Tuning a minibinder against a Hyphomicrobiales histidine kinase

The binder covers a mostly helical surface on a histidine kinase from Hyphomicrobiales. Leucines, valines, phenylalanines and small glycines make up much of this patch, with acidic and polar residues among them.

Target sequence: MGAHQVPSLIGTSEKVVDGQTVYPPKLLDLVHLSCQTFGDPELERDVLLLFLDQVESTGRALRATTSAVERGRLYHLVKGSARGVGAFQLAALAEDGEDDPQDDAHLAATLSAIEAVSSRVDELLAI

Starting binder, 63 residues: PSLLELLREKIKEAGNPPYWIDAYIRAYKIIKKAEEEGGEEVSEEEIEEAVRQAIEYAEYANR

Computed backbone of the complex, before any changes:
Amino acid sequence: MGAHQVPSLIGTSEKVVDGQTVYPPKLLDLVHLSCQTFGDPELERDVLLLFLDQVESTGRALRATTSAVERGRLYHLVKGSARGVGAFQLAALAEDGEDDPQDDAHLAATLSAIEAVSSRVDELLAI
Amino acid sequence: PSLLELLREKIKEAGNPPYWIDAYIRAYKIIKKAEEEGGEEVSEEEIEEAVRQAIEYAEYANR
């Protein structure tokens, strides 16, 4: 089976290489963030700084616990924070984890997404 | 402490509720509007009340 393109939503011609010729997933929806912060760049920066601190702290707590109840609570925290800043892929992964807190695959996926979003936020803050 | 530091502290005291980003944004806008309308910085007590209201609203809106 050779590589080929997957059509975009607007019908743009494309190639599918292993079905995977797509743009990188949007780790952080900046339009959403701007709408939530009323276009205030100082507020956007402060929200991103606080989000970064909290999501990294929550990720450390997720790594440290084996309790399904505590995992569920921590997933719920990640989901809410991620939706707030527009990290919708992370929020969806955290919701999956919240729905099945004993599944270590959900944990691994959520922790990996936290790292990816954190790197994206670091780039935006030039740190 | 700065406004943003105080907001973070009050949200942390509330246990970092799941929708704290929404609460943080709401509290910030409430306070900035009051400062613009009043022409001066709001008191720490007014900041605490804005945070309390914003957390309650965020939890209700996202339940």

The binder's first helix lies against target D46 and L50, and P18, in the loop that follows, rests on target H76 and L77. Its second helix presents W20, I21, Y24, I25, Y28 and K29 to the target. Each trial mutates the best design so far, called the template, and is compared with it. All structures and binding outcomes here come from prediction, and none has been measured.

Trial 1. Let's talk about Y28F. It is not predicted to change binding to the target. This residue on the binder's second helix packs against target L43 as either tyrosine or phenylalanine. The ring appears sufficient for that contact, with the hydroxyl adding little. The starting design remains the template.

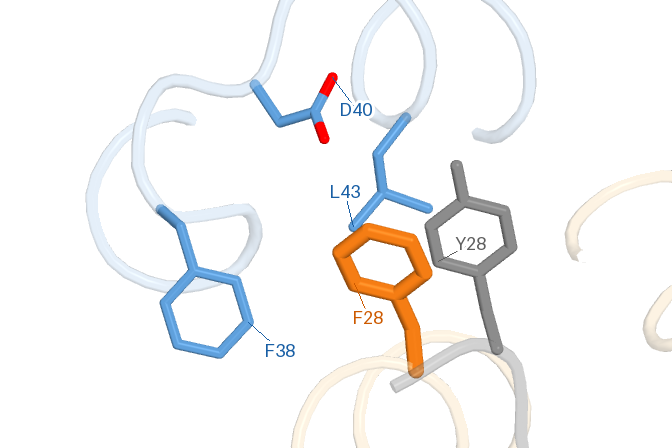
Y28F beside target F38, D40 and L43, with the old side chain in gray, the new one in orange and the target's residues in blue. These views use one predicted model apiece and draw its polar contacts as dashes; some don't hold up in repeat predictions, and the text doesn't count them.

Trial 2. According to the structural model, Y24W leaves binding essentially unaffected. Tyrosine, in the middle of the second helix, lies on target V47 and L50. Tryptophan keeps both contacts and also reaches D46, but extra ring surface against a charged residue seems to buy nothing. The template keeps its tyrosine.

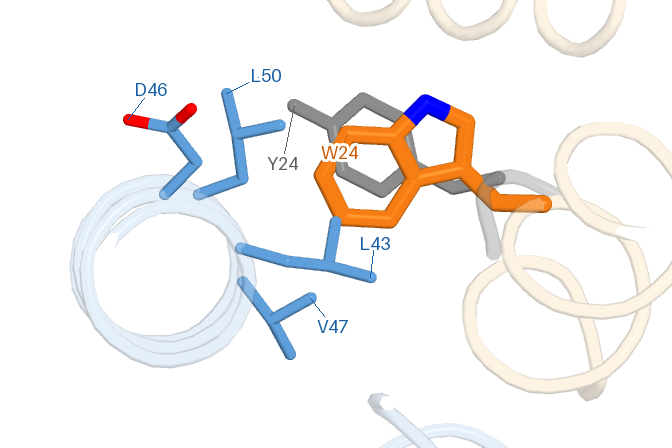
Y24W with target L43, D46, V47 and L50.

Trial 3. Against the target, the W20L variant is predicted to perform far better than the template. Tryptophan, near the start of the second helix, packs on target L50 and Q54 and hydrogen-bonds to S81. Leucine keeps the packing and gives up the hydrogen bond. Meanwhile, binder I21 gains contacts with target V47 and L50, and binder K12 forms a salt bridge with target D53. The smaller side chain probably lets its neighbors settle more closely onto the surface. W20L enters the template.

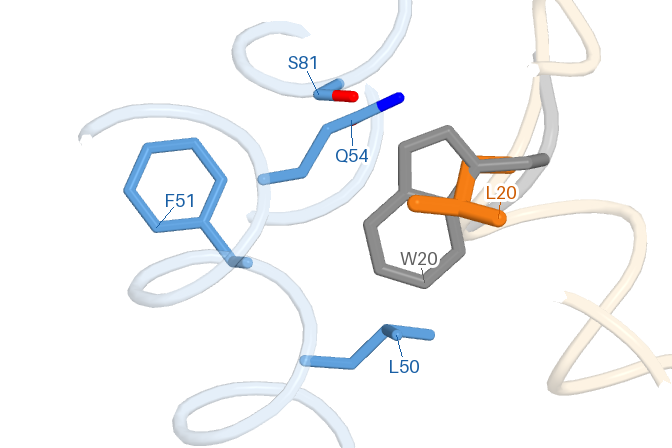
W20L with target L50, F51, Q54 and S81.

Trial 4. Now let's talk about Y24L. It is predicted to help binding. In the current template, tyrosine touches target L43, D46, V47 and L50 and hydrogen-bonds to D46. Leucine retains only V47 and L50, but binder L4 and I25 now reach target L43, and P18 gains packing on L77. A compact aliphatic side chain seems to suit this hydrophobic spot well enough to outweigh the lost hydrogen bond. Y24L is carried forward alongside W20L.

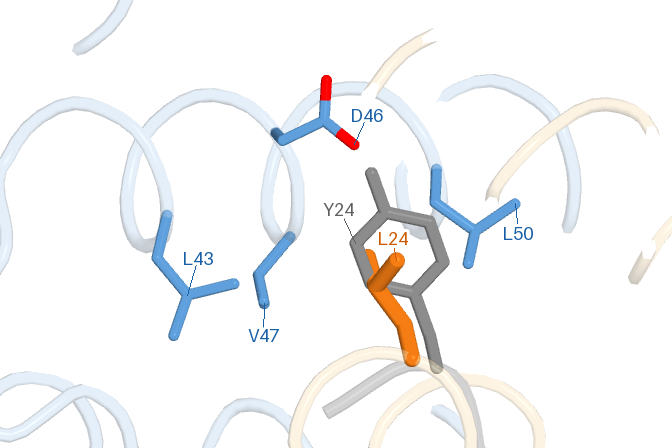
Y24L with target L43, D46, V47 and L50.

Trial 5. According to the model, P18D sharply decreases binding. The loop proline rests on target H76 and L77, whereas aspartate touches only L77. Binder R8 also loses its packing and salt bridge with target D46, and I21 leaves V47. Proline is rigid and nonpolar, so the swap may both loosen the loop and press an unwelcome charge against a leucine. The template is unchanged.

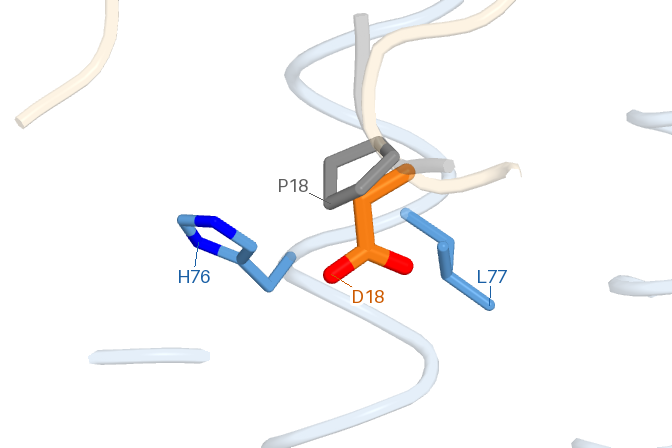
P18D with target H76 and L77.

Trial 6. Against the target, the E5R variant is expected to perform worse than the template. Placing a positive charge on the first helix near target D46 might look attractive, but arginine, like glutamate, only grazes that residue. Binder K12 gains packing on target L50 while I21 loses S81, a trade that does not clearly explain the decline. The template keeps E5.

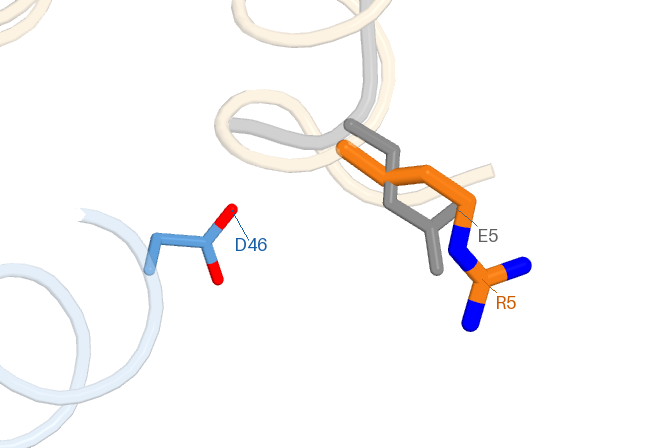
E5R with target D46.

Trial 7. Let's turn to E59K. It is predicted to hurt binding badly. Neither side chain, out on the binder's third helix, makes lasting contact with the target, although binder Y19 loses its packing on target G80. The charge reversal might disturb the binder's own fold, but the contacts leave so large an effect unexplained. The mutation is dropped.

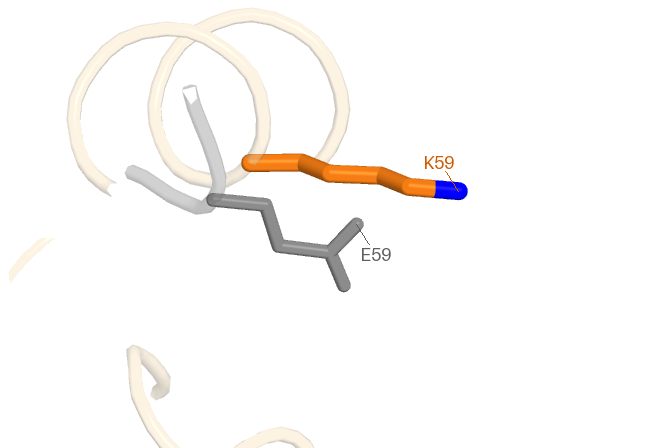
E59K, with no target residue close enough to be drawn.

Trial 8. According to the model, P18D together with Y19H greatly decreases binding. In the loop, aspartate again holds target L77 without H76. Histidine at position 19 touches H76 but gives up tyrosine's packing on G80. Binder R8 also loses packing on target D46, and I25 on L43. Since P18D alone fares poorly, we can say only that histidine does not rescue it. Neither mutation is kept.

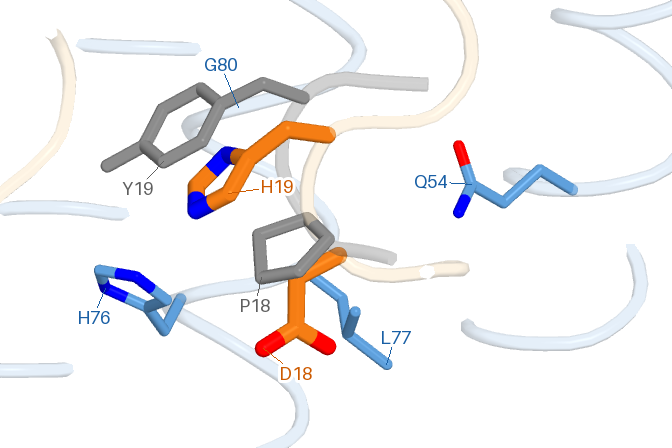
P18D and Y19H with target Q54, H76, L77 and G80.

Trial 9. Against the target, the variant combining L4A and P18D is predicted to perform far worse than the template. Alanine, early in the first helix, keeps target L43 and D46 but falls short of E42, and D18 again lacks the H76 contact. Binder I25 loses target L43. New contacts appear, including a backbone hydrogen bond from binder E5 to target D46, K12 packing on L50 and L24 packing on L43. P18D could account for the whole decline, so alanine's effect remains unclear. The template stands.

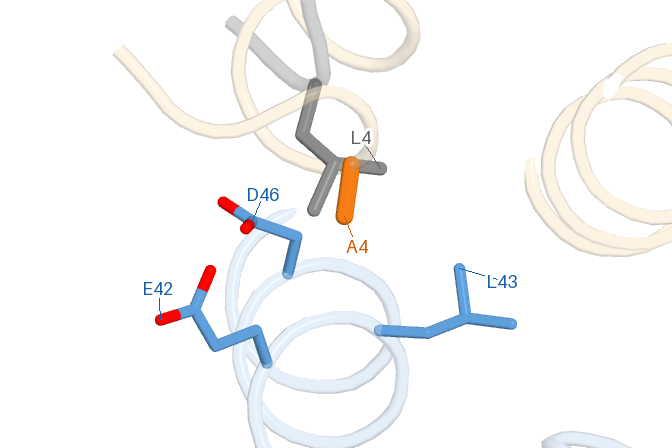
L4A with target E42, L43 and D46.

Trial 10. Let's talk about Y19F. It is predicted to hurt binding. Both rings pack on target G80, where the absence of a side chain leaves room for a flat aromatic group. Binder I25 gains target F38, and I21 loses S81. Because phenylalanine lacks only the hydroxyl, that polar group appears useful in this loop, though these contact changes do not show why. Y19 stays.

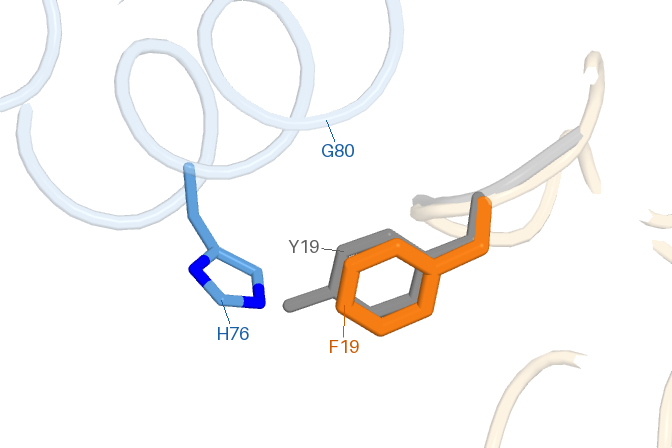
Y19F with target H76 and G80.

Trial 11. According to the model, L24D decreases binding severely. Leucine packs on target V47 and L50, while aspartate only brushes L50, and the whole binder shifts. Binder L4 moves off target E42 and onto V47 and L50, K29 hydrogen-bonds to the backbone of Q36, and R8 loses its packing and salt bridge with D46. A carboxylate is probably costly to bury on this hydrophobic patch, especially beside the acidic D46. The template keeps leucine.

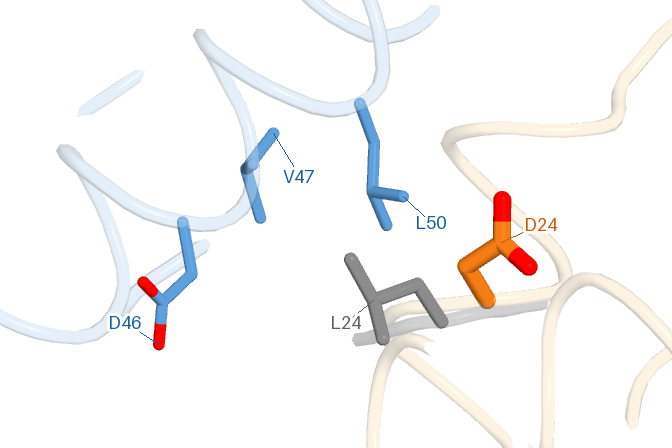
L24D with target D46, V47 and L50.

Trial 12. Against the target, the D22Q variant is expected to perform far worse than the template. Aspartate, on the second helix, only skims target G84. The longer glutamine skims G80 and R83 as well, and binder I25 loses target L43. These light contacts explain little. The negative charge may help stabilize the start of the helix or complement target R83, but both ideas are conjecture. D22 is retained.

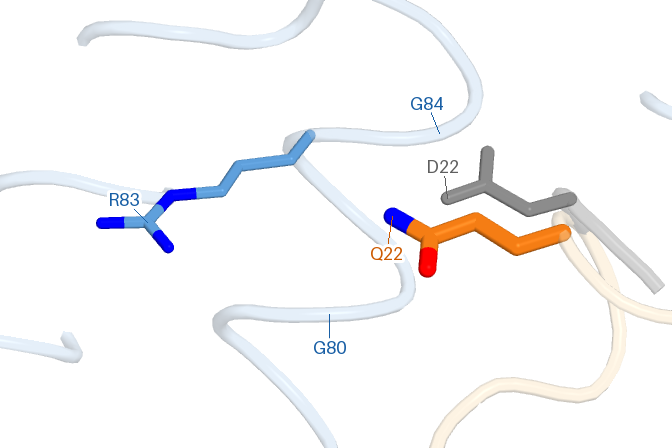
D22Q with target G80, R83 and G84.

Trial 13. Let's talk about L4A paired with E5R. The pair is predicted to help binding. Alanine keeps target L43 and D46 and releases E42, while arginine still only grazes D46. Binder K12 gains target L50, and I25 loses L43. E5R alone was unfavorable on this same template, so the smaller neighbor changes the result, perhaps by letting the first helix sit differently. L4A has not been tried alone, so we cannot tell whether arginine contributes. Both mutations join the template.

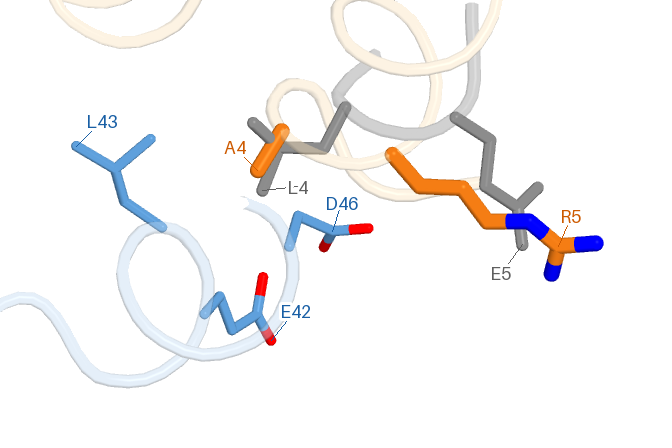
L4A and E5R with target E42, L43 and D46.

Trial 14. According to the model, K12L decreases binding. This first-helix lysine does two jobs: its carbon chain packs on target L50, and its charged tip pairs with D53. Leucine can do only the first, which likely explains the decline. Binder Y19 also loses target G80 and I25 loses T37, while R5 gains a backbone hydrogen bond to D46. The template keeps K12.

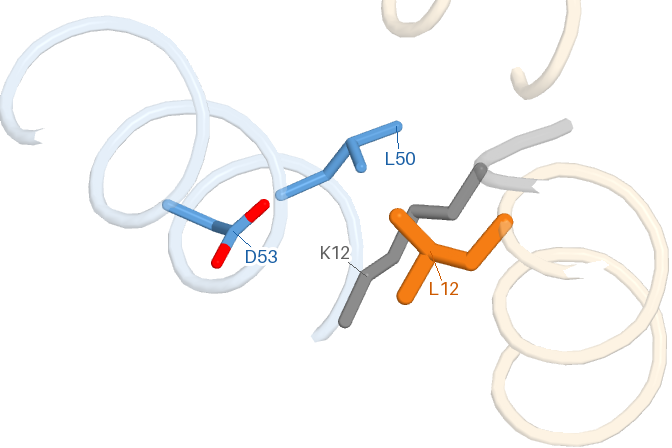
K12L with target L50 and D53.

Trial 15. Against the target, the I21V variant is predicted to perform on par with the template. Isoleucine reaches from the second helix to target V47, L50, F51, S81, G84 and V85. Valine, one carbon smaller, lets go of V47 and L50 but holds the others. Filling the pocket around F51 and V85 may be what matters most, since binder L24 also covers V47 and L50. With no gain, I21 stays.

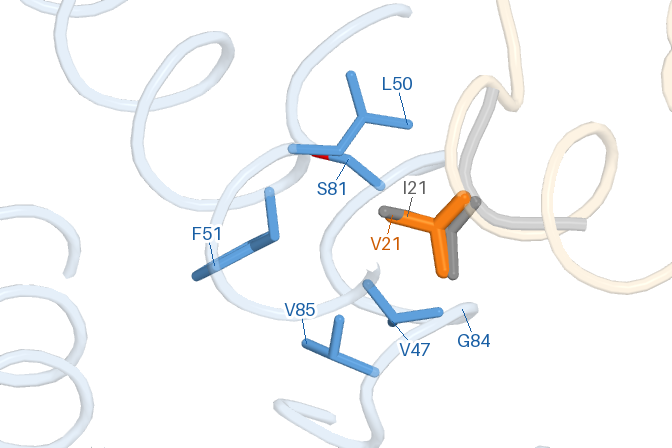
I21V with target V47, L50, F51, S81, G84 and V85.

Trial 16. Let's consider P18D with Y28F. The combination is predicted to hurt binding greatly. Proline's packing on target L77 dwindles to a light touch. At position 28, phenylalanine keeps target D40 and L43 and adds F38, but loses the hydrogen bond that tyrosine makes to D40 in this template. Binder S2 gains target E42 and R5 a backbone hydrogen bond to D46, while I21 loses V47 and I25 loses T37. Earlier trials make P18D the likelier cause, although this one cannot separate the two. Neither is adopted.

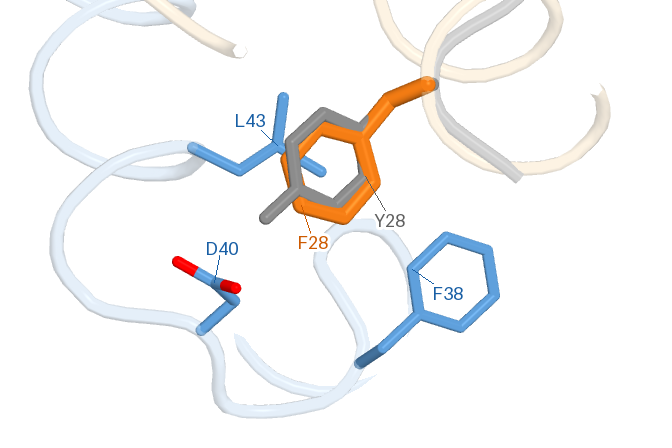
Y28F with target F38, D40 and L43.

Trial 17. According to the model, L6K with R63A leaves binding about the same. Position 6 is in the first helix and position 63 ends the chain, and neither engages the target consistently before or after mutation. Binder I21 loses target S81 at no apparent cost. The pair seems tolerated, but the template is unchanged.

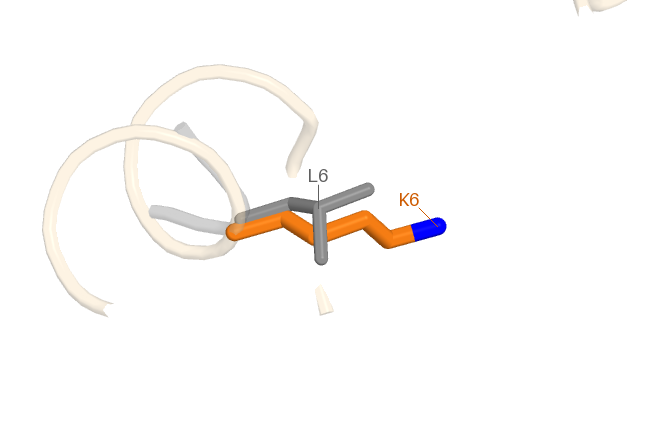
L6K, with no target residue close enough to be drawn.

Trial 18. Against the target, the A4P variant is expected to perform on par with the template. Proline keeps alanine's contacts with target L43 and D46 and restores one with E42, while binder I25 loses T37. Proline is often tolerated in the first turn of a helix, which may explain why it does no harm here. Alanine stays.

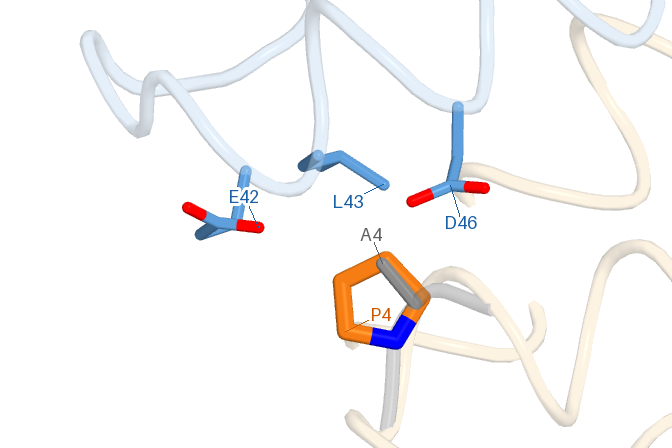
A4P with target E42, L43 and D46.

Trial 19. Let's talk about P18D alone on the current template. It is predicted to hurt binding badly. Both side chains pack on target L77 this time, yet binder Y19 loses target G80, I21 loses V47 and I25 loses T37. Losses spread this widely suggest that proline shapes the loop and positions the following helix. The template keeps P18.

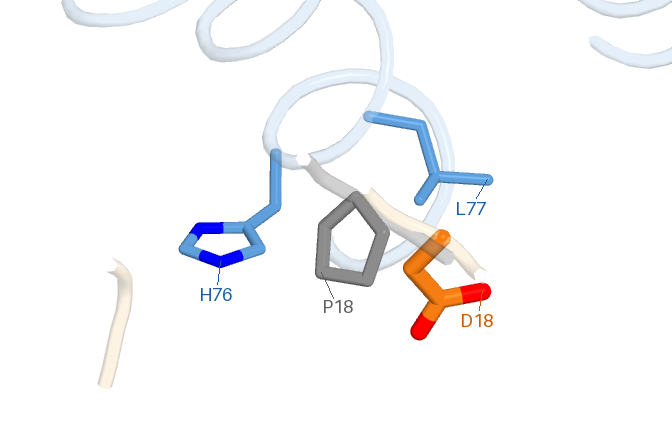
P18D with target H76 and L77.

The best design overall is the template from trial 13, carrying L4A, E5R, W20L and Y24L. Its interface is modelled with confidence, and it is predicted to bind far better than the starting design.

Final binder: PSLARLLREKIKEAGNPPYLIDALIRAYKIIKKAEEEGGEEVSEEEIEEAVRQAIEYAEYANR

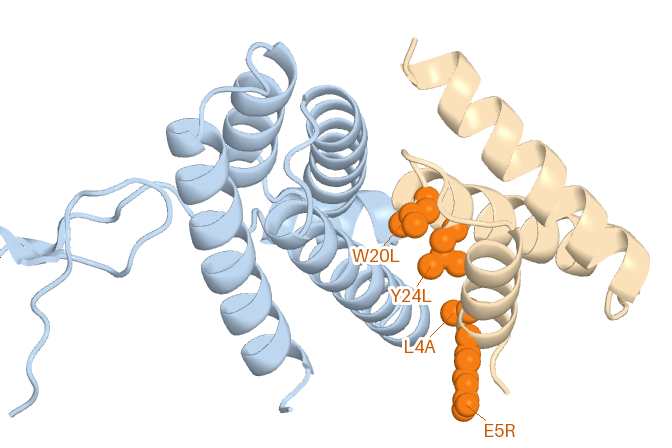
The whole final complex, with the target in pale blue, the binder in pale orange and the side chains that differ from the start as orange spheres.

For this target, the predictions favor compact hydrophobic side chains at the center of the interface. Leucine is preferred to the aromatics tried at binder positions 20 and 24, over target V47, L50 and Q54, even at the cost of hydrogen bonds. Isoleucine or valine at 21 fills the pocket formed by target F51, S81, G84 and V85. Farther along, binder I25 covers target Q36, T37 and V47, an aromatic ring at 28 covers L43, and K29 rests on F38.

Around this core, the modelled interface pairs positive charges with the target's acids: binder R8 with D46 and K12 with D53. A small residue, alanine or proline, suits position 4 when arginine is at 5. In the loop, the predictions favor proline at 18 against target L77 and tyrosine at 19, whose ring lies on G80 and which hydrogen-bonds to H76 in the final model. Binder N16 adds a hydrogen bond to target Q54.

The predictions argue most strongly against aspartate at 18 or 24, and against D22Q and E59K, which show that even residues with little or no target contact can matter. They also disfavor removing the charge at 12, removing the hydroxyl at 19, or placing arginine at 5 while leucine remains at 4.